# Mutating a helical minibinder against ribonuclease Z

The target is ribonuclease Z from Robertkochia, possibly a single domain of it: MIIDSNESTTLITQESISLPTFRERLTEAYSKFKNDNIIVNLLAFTGISAGDLMELHELAMDHLNSGKSFVIVNDSVNYDEVNNDLVVVPTVKEAYDLIEMDEIARDLDA

The starting binder is a 67-residue miniprotein: MSRRSRRRKRRRRRYLIRLFARRFRKAVQKILEKFREKHGDEGIEDEPLLKLKKLSQLFFRFIESLQ

This is the structural model for those sequences.
């Protein structure tokens, strides 16, 4: 797990391991980036299903409810099957673009 | 490029457009609410207009990336 924090966004890059193991590691490290927008780069996961991504659902919802963005990056999943609560995009660039839109919307509430 | 690969790219593009358009629409609605709240005053604040411009630039940059 590679953690790269910049300003208010943390990019987490994970090589292929089981998603339950990744969730556990992510939870253990969460205090380090809990106040940031989070991008989870899973491009190394080439056989992942939409059901597999549900492993991250609780953490993603908790983070979104705290007022920060949680974006998953993967380009092999079937997007039609992805749960509507999850935000999945195919590239890291699109993840940053989406977060920037979220930040604009959040600034309007302040 | 195969027929299957072309169909997968179309589905991906459709999904991404829906995802970004939903967020864009929600943000624009919030901007319009801010204008409505303040538009008993002829002096329009620059901040919401700047955010709308930035939001539009992001969305069009996203659309261009799908080409």

The site centers on a target helix running from about K93 to D109, where acidic residues (E94, D97, E100, D102, D107, D109) are interspersed with nonpolar ones (L98, M101, I104, L108). Beside it lie a short strand, V87 to V89, followed by P90, and the nearby pair Y79 and D80. Binder helix 1 reaches across all of these, while helix 2 lies against the target helix.

All structures and binding outcomes here are computed predictions, with no experiment behind them. Each mutant is built on and compared with the best design so far, called the template. Mutations are always in the binder.

## 1. R11→Q

With the starting design as the baseline, R11→Q leaves predicted affinity about the same. On helix 1, arginine only grazes target D80, and glutamine does likewise, so little appears to be at stake in this model. The template keeps R11.

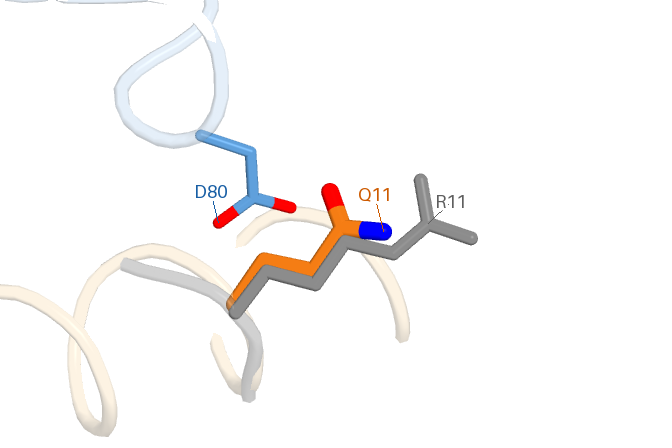
R11→Q beside target D80, with the old side chain gray, the new one orange and target residues blue. Each close-up shows one of several predicted models, with close polar atoms joined by dashes; the discussion ignores those that don't recur across predictions.

## 2. L58→D

The L58→D mutant's affinity is estimated to be far lower than the template's. L58, on helix 2, rests against target E100 and M101, while the mutant has no reliable docked structure. Aspartate probably both removes nonpolar cover from the methionine and brings negative charge to an acidic surface. Leucine stays.

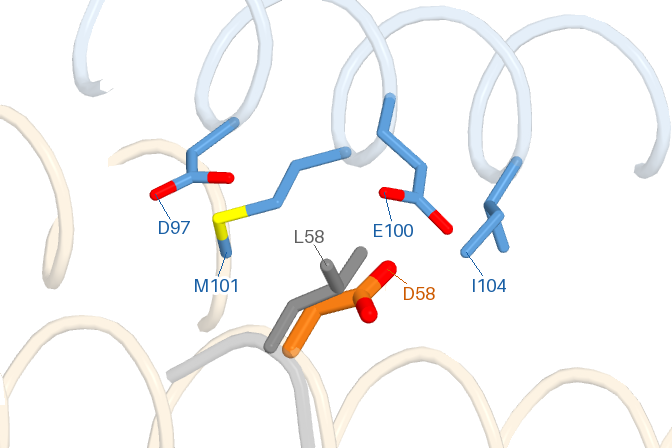
L58→D with target D97, E100, M101 and I104.

## 3. Y15→E + R23→E

Relative to the template, Y15→E + R23→E is predicted to strongly disfavor complex formation. Both sit on helix 1. Y15 lies against target Y79 and hydrogen-bonds to the V88 backbone, while R23 touches target V87 and L98 and forms a salt bridge with D102.

The mutant cannot be placed with confidence. Losing the aromatic ring and reversing the charge near D102 could each be costly, but the pair cannot tell us which matters more. Neither is kept.

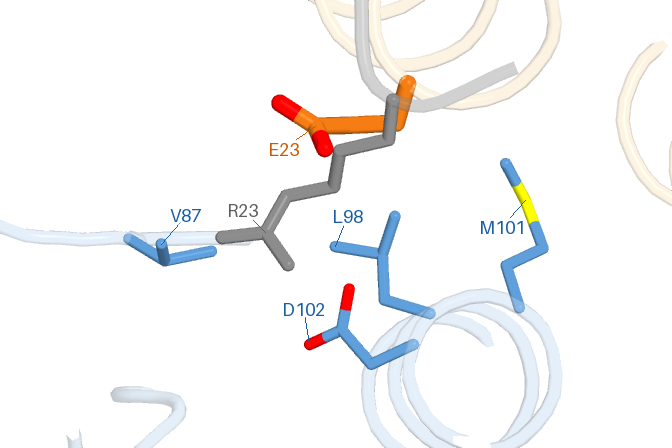
R23→E with target V87, L98, M101 and D102.

## 4. L58→N

Against the template, L58→N sharply lowers predicted affinity. Leucine's contacts with target E100 and M101 again give way to an uncertain binding geometry. Asparagine is neutral, so charge repulsion alone is unlikely to explain the aspartate result. The shared problem seems to be a polar group where a nonpolar one fits, and L58 remains.

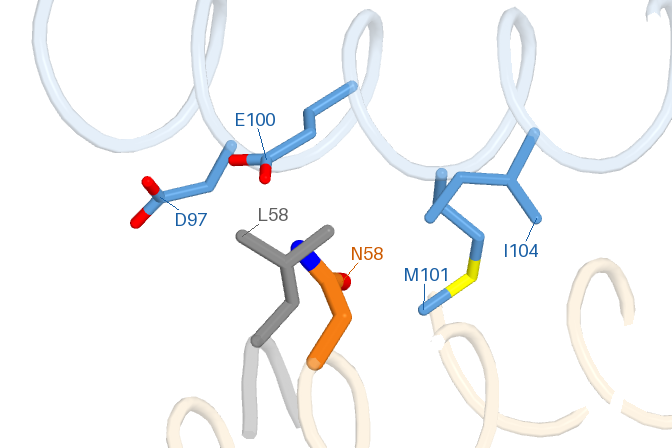
L58→N with target D97, E100, M101 and I104.

## 5. R61→E

The R61→E mutant is estimated to bind more weakly than the template. R61, on helix 2, forms salt bridges with target D97 and E100. No dependable complex emerges with glutamate, which would be expected to repel both. The mutation is dropped.

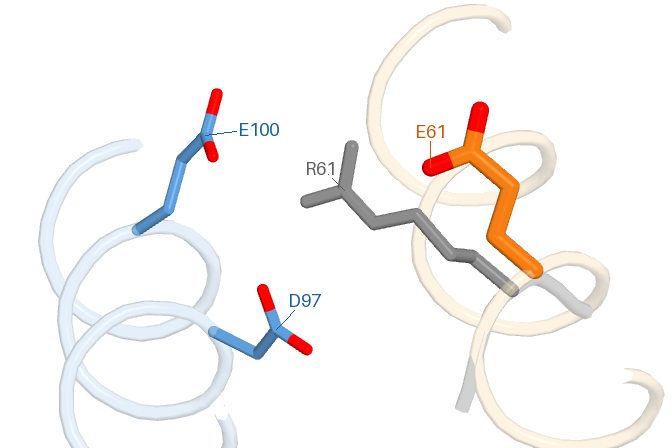
R61→E with target D97 and E100.

## 6. F20→L

Relative to the template, F20→L seems to disfavor the modelled complex heavily. The F20 ring, on helix 1, nestles against target E94, L98 and M101, but the mutant's position on the target is unresolved. Leucine is also hydrophobic, which suggests that this spot needs the size or flat shape of a ring. F20 is retained.

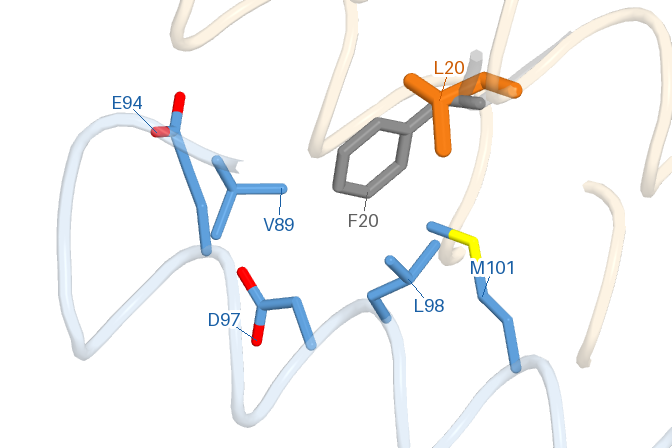
F20→L with target V89, E94, D97, L98 and M101.

## 7. K54→R

With the template as the baseline, K54→R raises predicted affinity. On helix 2, both side chains form a salt bridge with target E100 and lean on I104. Elsewhere, binder K30 now packs against target D109. Arginine's broad guanidinium group may pair better with the carboxylate, though such similar contacts do not settle the cause. This mutant becomes the template.

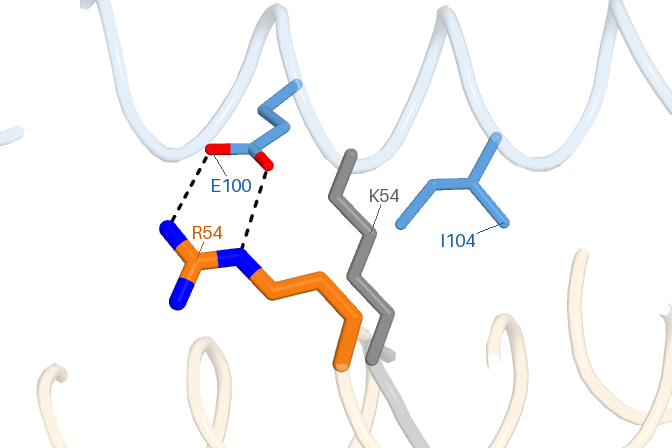
K54→R with target E100 and I104.

## 8. K34→M + L58→E

The estimated affinity of K34→M + L58→E falls far below the template's. K34, on helix 1, touches target L108 and hydrogen-bonds to its backbone, whereas methionine hardly reaches it. E58 still lies against target E100 and M101, but puts its charge close to D97 and E100.

Other contacts shift too, with binder L55 leaving target M101 and L19 leaving V87. The result fits the earlier polar substitutions at 58, although the lost K34 hydrogen bond may share the blame. Both mutations are discarded.

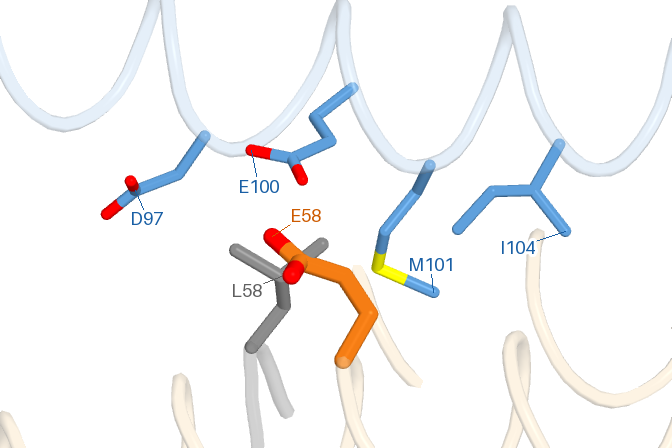
L58→E with target D97, E100, M101 and I104.

## 9. R23→Q

Relative to the template, R23→Q is predicted to make complex formation much less favorable. Glutamine still touches target L98, but loses V87 and replaces the salt bridge to D102 with a hydrogen bond. A neutral partner for D102 is apparently a poor substitute for a long, positive one. R23 stays.

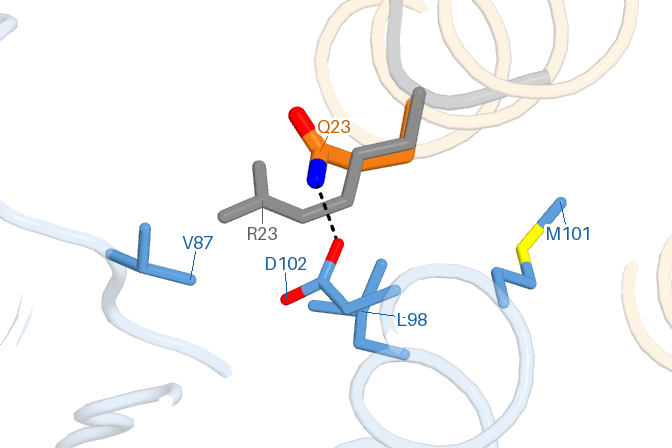
R23→Q with target V87, L98, M101 and D102.

## 10. R18→H

R18→H keeps predicted affinity near the template's baseline. Neither residue at this helix 1 position makes a lasting contact with the target, which probably explains the tolerance. The template is unchanged.

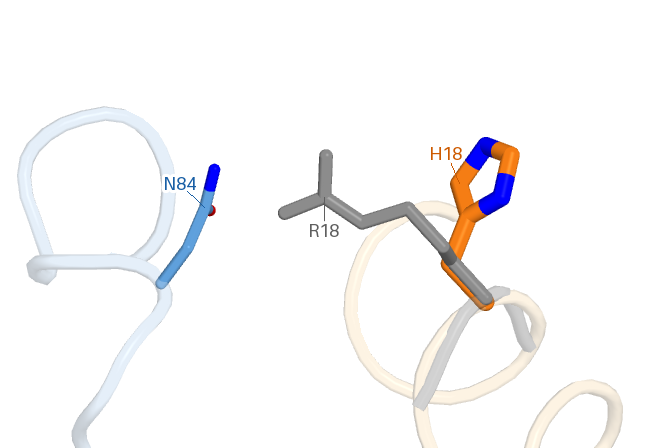
R18→H with target N84.

## 11. R12→M + K51→E

The R12→M + K51→E mutant's affinity is estimated to be lower than the template's. On helix 1, methionine preserves arginine's contacts with target Y79 and P90. On helix 2, K51 lies against target I104, D107 and L108, whereas glutamate packs only against L108 and sits near the like charge of D107.

Binder F24 also loses target M101. Repulsion at 51 is a plausible cause, but neither mutation is tested alone, and neither is kept.

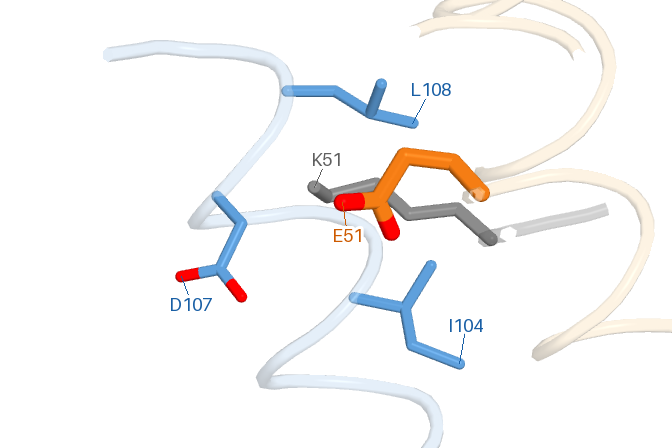
K51→E with target I104, D107 and L108.

## 12. R11→Q

Relative to the template, which now carries R54, R11→Q is predicted to favor complex formation. Here R11 forms a salt bridge with target D80. Glutamine hydrogen-bonds to it instead and stays packed against it, while binder R23 loses touch with target V87.

These changes do not readily explain a gain. The same mutation made little difference in mutant 1, so its effect may depend on the background. Q11 enters the template.

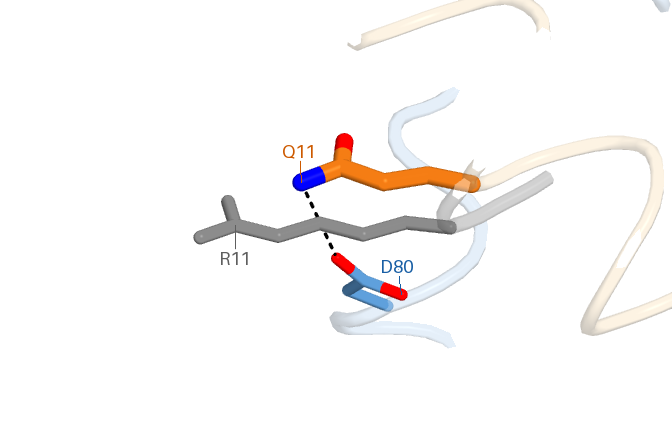
R11→Q with target D80.

## 13. L16→M + L55→F

With the template as the baseline, L16→M + L55→F greatly lowers predicted affinity. M16, on helix 1, keeps leucine's contacts with target V89 and P90 and adds E94. F55, on helix 2, keeps target M101 and adds I104.

However, binder F20 loses target E94, F24 loses M101 and K30 loses A105. The longer or bulkier side chains may displace their neighbors, though their effects cannot be separated. Extra contacts at a mutated position need not improve the whole interface. Both leucines remain.

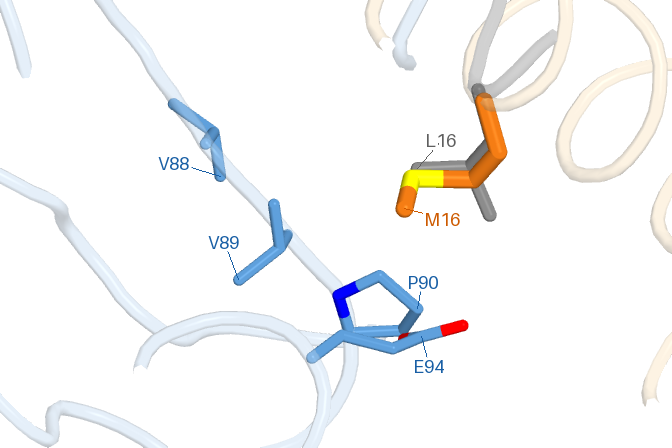
L16→M with target V88, V89, P90 and E94.

## 14. Q11→M + R12→K

The Q11→M + R12→K mutant is estimated to have higher affinity than the template. M11 gives up the hydrogen bond to target D80 but still rests against it. K12 touches target Y79 and P90, where R12 in this template touches only Y79.

Nearby, binder R7 gains a salt bridge with D80, and Y15 gains contact with target V82 and a hydrogen bond to the L86 backbone. This end of helix 1 seems to seat more closely, though neither mutation can claim sole credit. Both are carried forward.

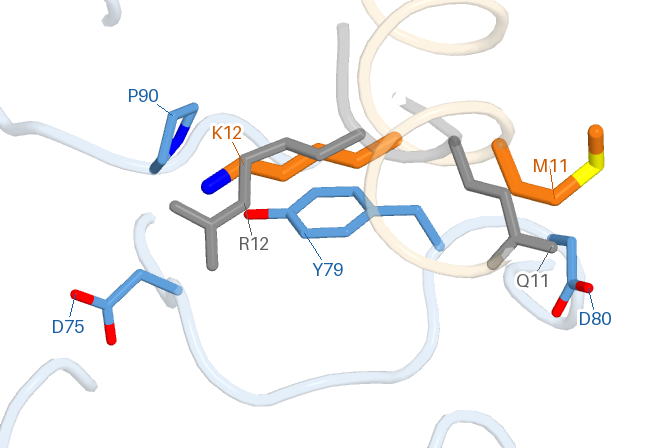
Q11→M + R12→K with target D75, Y79, D80 and P90.

## 15. R23→S

Relative to the template, R23→S seems to strongly disfavor the predicted complex. Arginine lies across target L98 and M101 and pairs with D102, while the serine mutant finds no convincing placement. Serine has neither the reach nor the charge, which agrees with the glutamine result. R23 is kept.

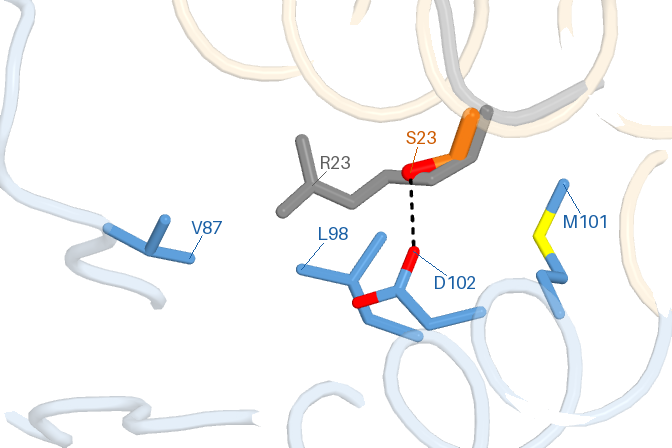
R23→S with target V87, L98, M101 and D102.

## 16. L19→I + F20→Y

L19→I + F20→Y holds predicted affinity at about the template's level. On helix 1, I19 keeps target L98 but loses V87. Y20 keeps the ring against target L98 and M101 and trades packing on E94 for a hydrogen bond to its backbone. This fits a preference for an aromatic residue at 20, although the two mutations could offset each other. The template stands.

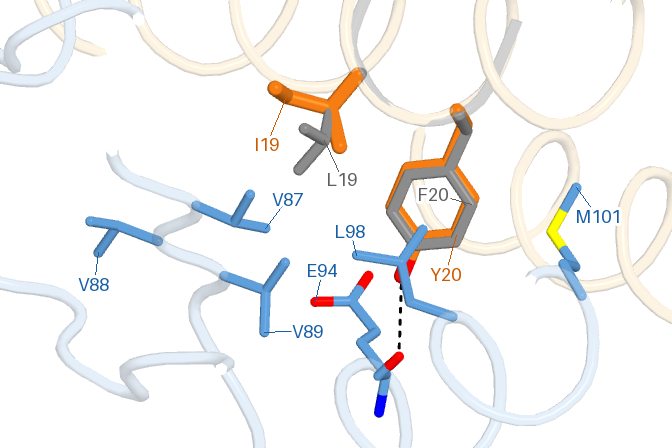
L19→I + F20→Y with target V87, V88, V89, E94, L98 and M101.

## The resulting design

The best design is mutant 14, which differs from the start by R11→M + R12→K + K54→R and is predicted to bind far better, with a confidently modelled interface.

Its sequence is: MSRRSRRRKRMKRRYLIRLFARRFRKAVQKILEKFREKHGDEGIEDEPLLKLKRLSQLFFRFIESLQ

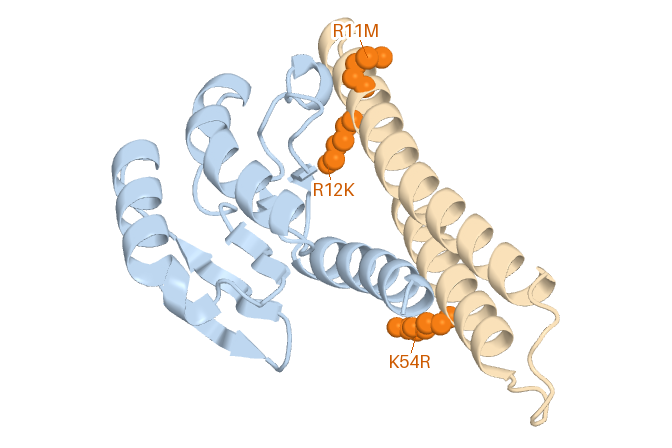
The final complex, with the target pale blue, the binder pale orange and side chains that differ from the start as orange spheres.

## What this target wants

The predictions favor a nonpolar center bordered by positive charge. The clearest central preferences are an aromatic ring at binder position 20, against target L98 and M101, and leucine at 58, against M101. Binder L16, L19, F24, I31 and L55 complete the nonpolar face, though none is tested alone.

Around it, the models favor arginine at binder 23 for target D102, at 54 for E100 and at 61 for D97. Binder K30, K34 and K51 hold the far end of the target helix, from D107 to D109. At the other end of the site, the favored M11 and K12 pair accompanies R7 and Y15 against target D80, Y79 and the strand. Binder position 18 appears more forgiving.

The predictions argue against acidic side chains facing the target helix, polar residues at 58, trading the ring at 20 for leucine, shorter neutral residues at 23, and changing 16 and 55 together to methionine and phenylalanine.